Engineer: The target is an antitoxin Xre-like helix-turn-helix domain-containing protein from Gammaproteobacteria.

Target sequence: MSANFEQLLQPHSTEPGSLLPVIFNIFSLWRLTGQQQMTLLGLSNEKTLYNWKNQPEKAKLTRDCLERASYILGIHRALQILFPDEAQSDQWVHVVNDNPLFDGSAPVDKMLGGLVVDLAVVREHLDSQLS

Starting minibinder: MRRYEWMAKAIVEAMIKAYGDEFEEYLRRLRDDEEALYELVRRFVEEQFPGSLLEDDLREIVREIRKELR

Here is the predicted structure of the unmutated complex.
């Protein structure tokens, strides 16, 4: 690596998995099972999840998975703004919610619907409450 | 402030892994240039997870990074 760090301000690719530890820490705060984590990321192989946790810098994410990770991070950040109490913020996905979006279930049940749009609508819902 | 501390640490660790150990010294030189730090962090996050964080989120993360670079 050359010592010329001003080139680091130029657009060039970094491996998308470098920030996966942020995503996995969010999953830990939400106390999700491994299967739930796979569903949220769109993964079907437990070995992939295991490898990504052990060597995130080597992970190669599909576009689908990148979009899911982006929504997950956005959901977490919106919750931290909306709820001053960290415990309340981290528990929100598990608390039964009477908003019609969640149809009488916990938000995590909506997020576990398996589609990118299931995450996107939750992110949009939370963002709409940030003024 | 504790809300952003773990995320700031994770982002800094990821940048050092991506750009090398000499990058940490570069970050310390940018410590007093909040706008330069903001752009560096914003680009790094946007390249990996586009649209994940808003400007206000990134500014709070940068403030936490500056505290760690003291």

Analyst: All the structures and outcomes here come from computed predictions, with no measured affinities behind them.

Engineer: What does F23->V do in the binder?

Analyst: It is predicted to destabilize the complex, so the starting design remains the running best. Binder F23, in helix 2, rests against the target's F5 and L8. Valine reaches only L8, and binder E22 also loses F5, although binder L40 picks it up. The shorter side chain probably covers this hydrophobic patch less well.

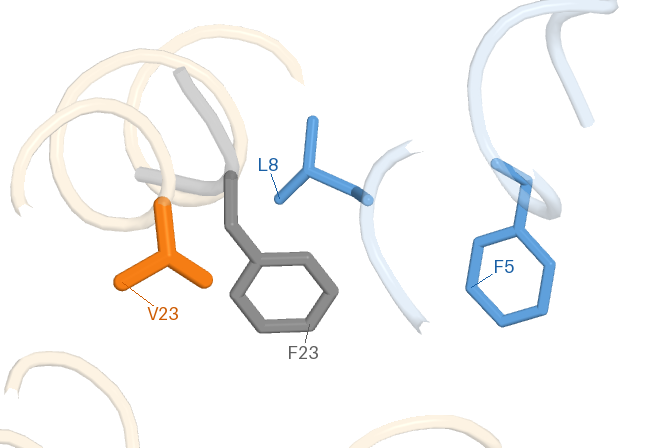
F23->V beside target F5 and L8, with the old side chain gray, the new one orange and target residues blue. Only one of the repeated predictions is pictured each time, with dashes for its possible hydrogen bonds; the text follows the consensus of the predictions, so the two can differ.

Engineer: How about Q48->L/L53->Y?

Analyst: Predicted affinity falls sharply. Binder Q48, in helix 3, lies against target S18 and L19 and hydrogen-bonds to their backbone, while the binder's loop residue L53 meets target L73 and R77. The mutant cannot be placed reliably. Leucine's side chain cannot make those hydrogen bonds, and tyrosine may crowd the loop, so either could be responsible.

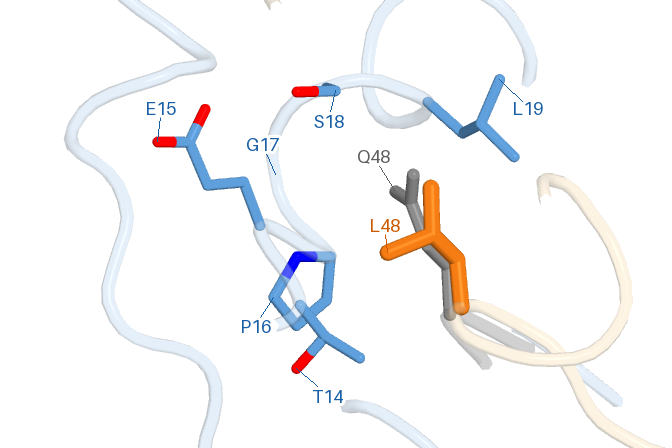
Q48->L beside the target stretch from T14 to L19.

Engineer: And R2->Y/L53->V?

Analyst: The modelled interaction gets much weaker. Binder R2 only grazes target E86, whereas L53 sits against target L73 and R77. With no trustworthy arrangement for the mutant, its contacts are unknown. Valine may be too short to replace leucine, but its effect cannot be separated from the tyrosine's.

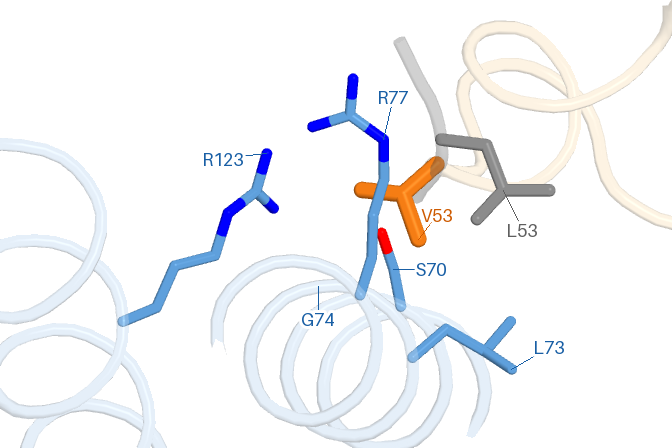
L53->V with target S70, L73, G74, R77 and R123.

Engineer: What happens with M7->I/F49->G?

Analyst: That pair is predicted to be very harmful. Binder M7, in helix 1, contacts target V22, L73 and R77, and the loop residue F49 nestles among target L19, I23, L66, A69 and S70. The mutant's placement is uncertain. Glycine would leave that largely hydrophobic pocket empty and loosen the loop, while branched isoleucine may fit less easily than flexible methionine.

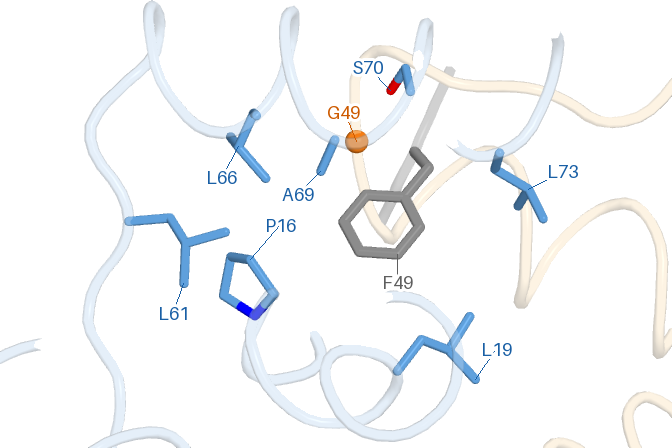
F49->G, laid onto the earlier design's pose, near target L19, L66, A69 and S70.

Engineer: How does F23->M/Q48->E compare?

Analyst: Predicted affinity falls. No dependable binding position emerges, so only the old contacts offer clues. Methionine replaces the ring that meets target F5 and L8. Glutamate resembles glutamine in shape, but puts a charge near the backbone of target S18 and L19 and lacks the amide's hydrogen-bond donor. Both changes could contribute.

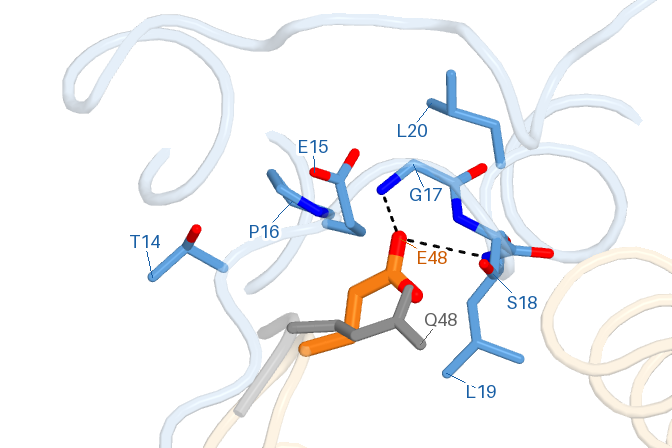
Q48->E alongside target residues T14 through L20.

Engineer: What about Y4->W/I16->V?

Analyst: This mutant is predicted to stabilize the complex, and it becomes the running best. Both positions are in the binder's first helix. Y4 leans on target R77 and hydrogen-bonds to it, and tryptophan keeps the contact without the bond. Neither isoleucine nor valine at 16 consistently meets the target. A broader ring may suit the arginine, though the contacts do not establish why the pair helps.

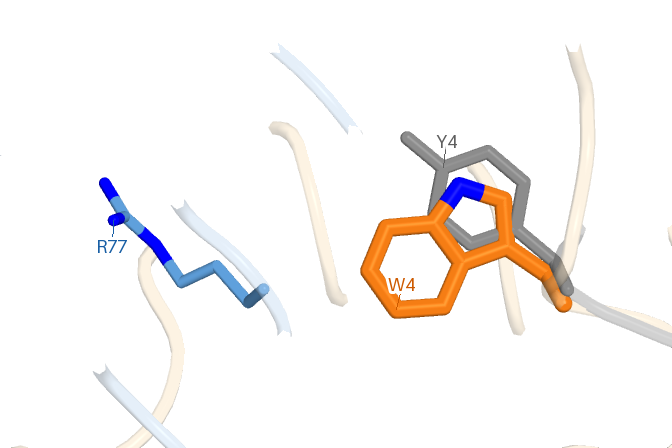
Y4->W next to target R77.

Engineer: From there, what does F49->K/L53->R do?

Analyst: It is predicted to destabilize the complex severely. In the running best, binder F49 contacts target L19, I23, A69 and S70, and binder L53 contacts target L73 and R77. The mutant has no reliable docking position. Both substitutions bring positive charge to mostly nonpolar contacts, so costly charge burial and repulsion from target R77 are plausible causes.

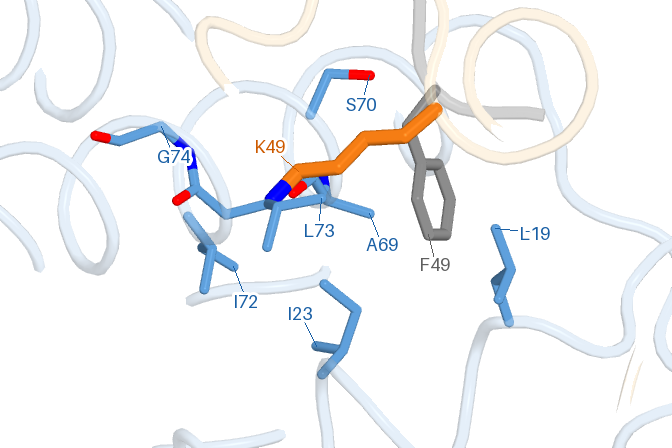
F49->K, overlaid on the earlier design's pose, among target L19, I23, A69, S70 and L73.

Engineer: And F49->L?

Analyst: Predicted affinity rises, and L49 joins the running best. Leucine keeps the ring's contacts with target L19, I23, A69 and S70 and adds L73. Next door, binder Q48 gives up its hydrogen bond to target L19's backbone, but gains bonds to target T14 and the backbone of E15, plus contact with P16. The pocket apparently does not need an aromatic ring, and leucine may let the neighboring residues settle better.

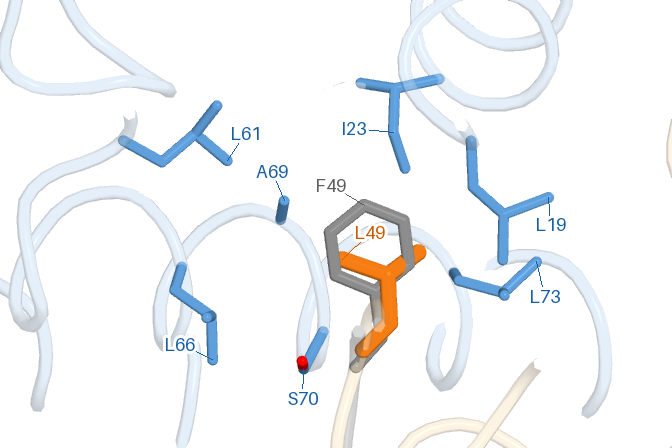
F49->L surrounded by target L19, I23, L61, L66, A69, S70 and L73.

Engineer: What comes of R3->P/Y26->R?

Analyst: The modelled interaction gets far weaker. Binder R3, near the N terminus, hydrogen-bonds with target Q80, and proline stays against Q80 without those bonds. In helix 2, position 26 trades tyrosine's contact with target F5 for arginine's with L8. The binder also shifts, with Y19 leaving target T14 and Q48 losing its bonds to target T14 and E15. Proline's missing backbone NH and the loss of the aromatic ring could both matter.

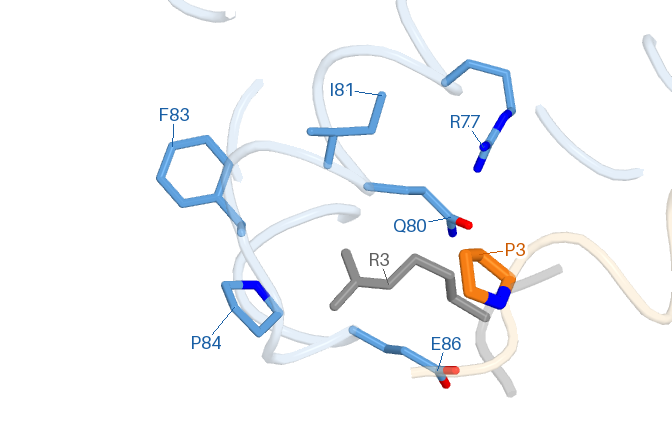
R3->P near target R77, Q80, I81, F83, P84 and E86.

Engineer: How does A10->L/A18->V/L54->E fare?

Analyst: It is predicted to be helpful, and all three substitutions carry into the running best. In binder helix 1, A10 hardly reaches target V22, whereas leucine lies across P21, V22 and N25. Position 18 goes from brushing target S18 to resting on T14. In the loop, L54's contact with target R77 gives way to glutamate's faint approach to R77 and R123.

Binder I11 also gains target L19, while R3's backbone loses its bond to target Q80. The larger helix side chains probably fill spare room, and glutamate may suit the nearby arginines, but no single substitution can take the credit.

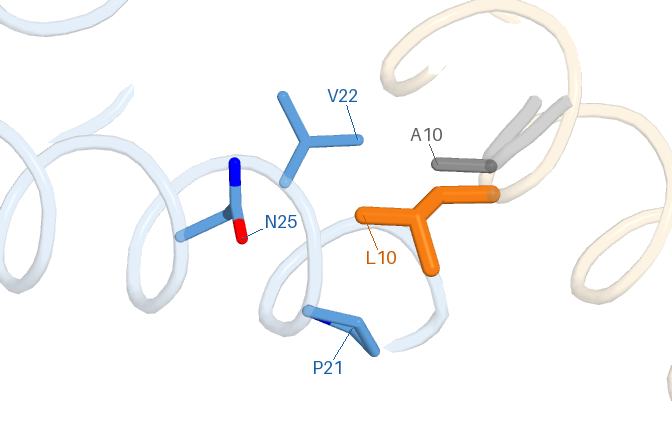
A10->L facing target P21, V22 and N25.

Engineer: What about R3->S/F44->Y/L49->H?

Analyst: Predicted affinity falls steeply, and the binder sits in a different orientation. Position 3 leaves target Q80, F83 and P84 for S70 and Y71. In helix 3, F44's contacts with target T14 and L19 are replaced by a hydrogen bond from Y44 to the backbone of target G17. Position 49 leaves its pocket for target L61 and L66, bonding to L61's backbone. More polar groups at 44 and 49 may be poor partners for target L19, but the rearrangement obscures each one's role.

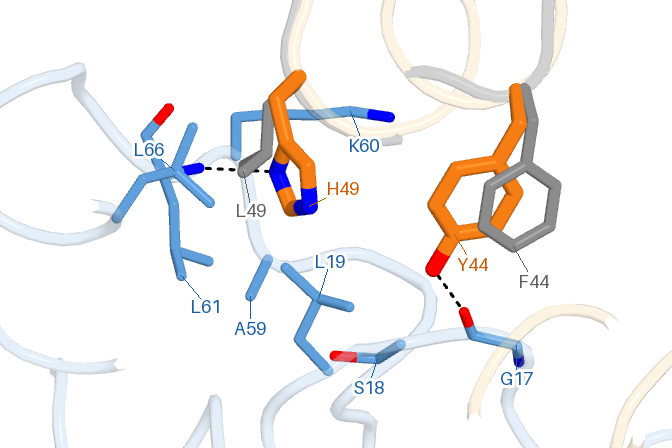
L49->H and F44->Y, with the old binder laid onto the new pose, near target G17, L19, L61 and L66.

Engineer: And R2->K/Q48->F?

Analyst: This mutant is predicted to be strongly harmful. Binder R2 only skims target E86, and lysine preserves its charge. Binder Q48 now bonds to the backbone of target E15 and S18, which a phenylalanine side chain cannot do. That makes Q48->F the likelier cause, although the mutant cannot be positioned with confidence.

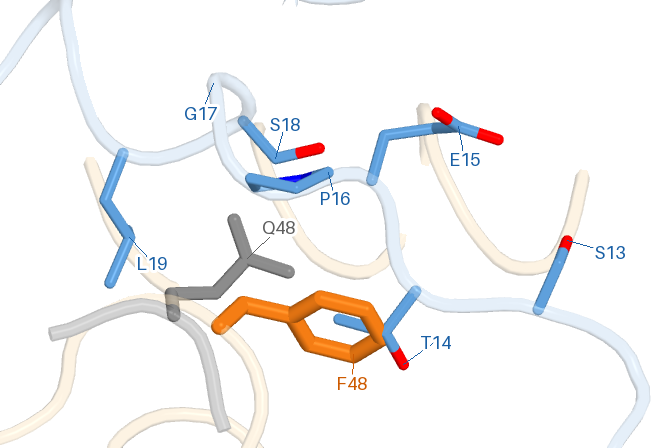
Q48->F, laid onto the earlier design's pose, beside target S13 through L19.

Engineer: What does M7->L/Y26->R/E54->P give?

Analyst: A much weaker modelled interaction. At binder position 7, leucine keeps target V22 but loses L73. At 26, arginine keeps target L8 but loses F5. Proline at 54 drops the faint contacts with target R77 and R123, and binder I11 parts from target L19. Thinner hydrophobic coverage is a reasonable explanation. Both mutants containing Y26->R lose its F5 contact, though neither isolates that substitution.

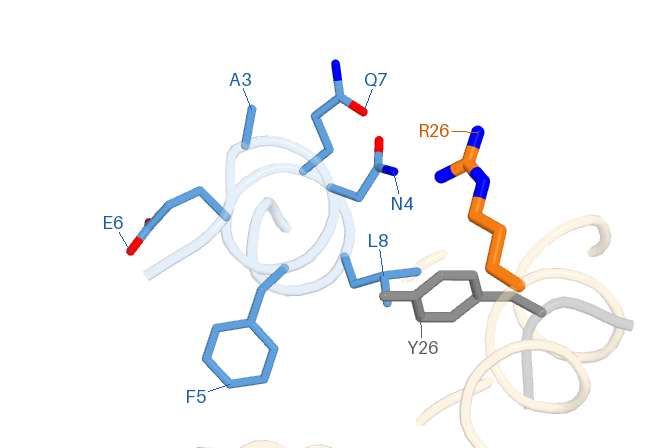
Y26->R beside target residues A3 through L8, including F5.

Engineer: How about Y19->F/R28->E/Q48->L?

Analyst: Together they are predicted to destabilize the complex greatly. Binder position 19, in helix 1, goes from glancing contacts to firmer ones with target L8 and L9, while 28 has no lasting target contact either way. L48 touches target P16 and L19 but lacks glutamine's bonds to the E15 and S18 backbone. Binder I11 also loses target L19, and binder L49 loses target S70. The missing hydrogen bonds look like the main suspect.

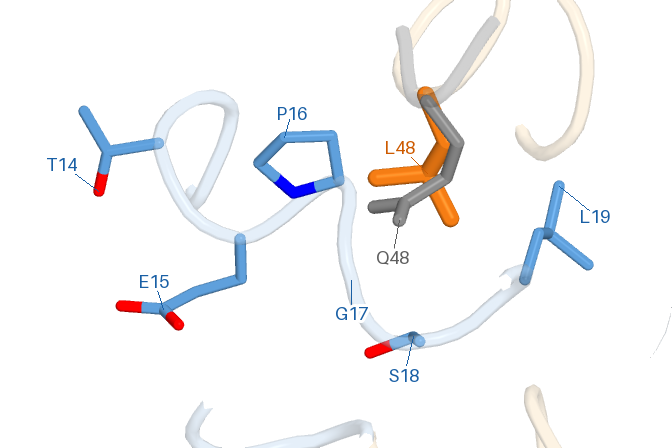
Q48->L with target T14, E15, P16, G17, S18 and L19.

Engineer: What does Y19->F do alone?

Analyst: It is predicted to be harmless but no real gain, so the running best keeps tyrosine. Y19 lightly brushes target L8, S13 and T14, while phenylalanine settles against L8. The hydroxyl seems dispensable. That points further toward Q48->L in the previous mutant, without excluding R28->E.

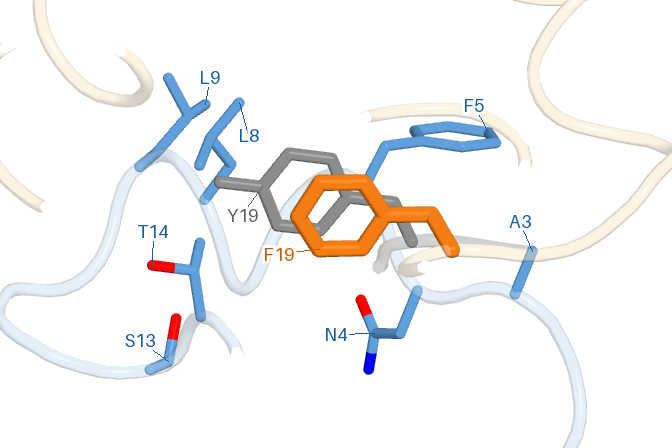
Y19->F near target F5, L8, L9, S13 and T14.

Engineer: And Q48->Y/S52->T?

Analyst: Predicted affinity falls a long way. Binder S52, in the loop, fits against target S70 and L73, and its backbone hydrogen-bonds to target R123. Threonine's extra methyl may crowd that spot, and tyrosine probably cannot reproduce Q48's geometry against the target backbone. The mutant's placement is too uncertain to check either idea.

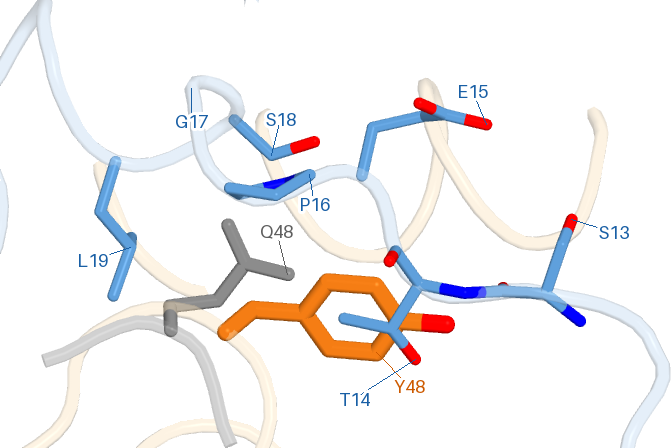
Q48->Y, overlaid on the earlier design's pose, alongside target S13 through L19.

Engineer: What happens with W6->Q?

Analyst: The modelled interaction gets weaker. From binder helix 1, W6 spreads over target V22, N25, I26, L29 and H76, whereas glutamine just grazes N25. Binder M7 also loses target V22, and binder I11 loses target L19. A smaller, polar side chain seems unable to cover this broad, mostly hydrophobic surface.

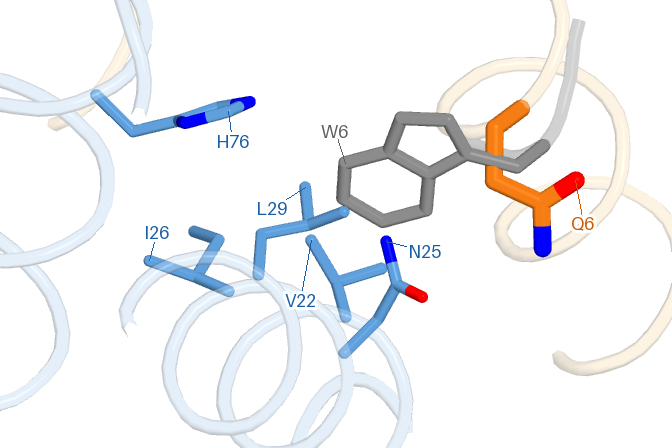
W6->Q with target V22, N25, I26, L29 and H76.

Engineer: How does K17->R/E39->D compare?

Analyst: Predicted affinity is about unchanged, and neither substitution is kept. Binder K17, in helix 1, forms a salt bridge with target E57, while arginine only skirts target S18, P21 and E57. Position 39, in helix 3, makes no persistent contact in either form. Binder I11 loses target L19 here too, suggesting that neither this contact nor the salt bridge is essential.

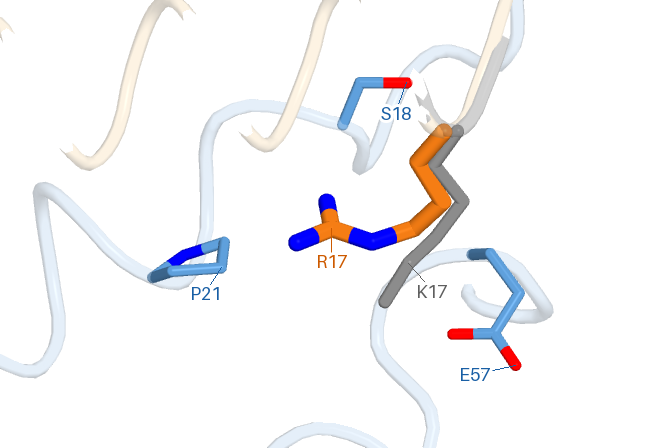
K17->R near target S18, P21 and E57.

Engineer: Which design is best overall?

Analyst: The one carrying Y4->W/A10->L/I16->V/A18->V/F49->L/L54->E. Its modelled interaction is far stronger than the starting design's, and its interface is predicted with confidence.

Final sequence: MRRWEWMAKLIVEAMVKVYGDEFEEYLRRLRDDEEALYELVRRFVEEQLPGSLEEDDLREIVREIRKELR

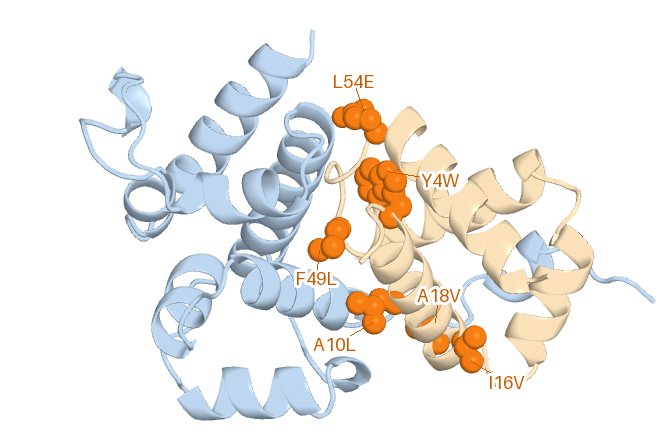
The whole final complex, with the target pale blue, the binder pale orange and side chains that differ from the start as orange spheres.

Engineer: So what does this target want from a binder?

Analyst: The predictions favor well-fitted hydrophobic side chains against the target's helices. Single substitutions give the clearest evidence: tryptophan over glutamine at binder position 6, facing target V22, I26 and L29, and leucine over phenylalanine at 49, facing target L19, I23 and A69. In the starting design, they also favor phenylalanine over valine at 23.

Combined mutants suggest, less directly, keeping methionine at binder position 7, leucine at 10 and 53, valine at 18, aromatic rings at 26 and 44, and a small serine at 52. For polar contacts, they favor binder Q48 against the target backbone at E15 and S18, and binder R3 near target Q80. The final model also has binder D57 paired with target R77, and the binder's G51 and S52 backbone bonded to target R123, though no mutant isolates those bonds.

The predictions disfavor mutants that replace Q48, put glycine or a polar side chain at 49, swap out L53, or place arginine at 26, all of which appear only alongside other substitutions. They tolerate conservative changes at binder positions 17, 19 and 39.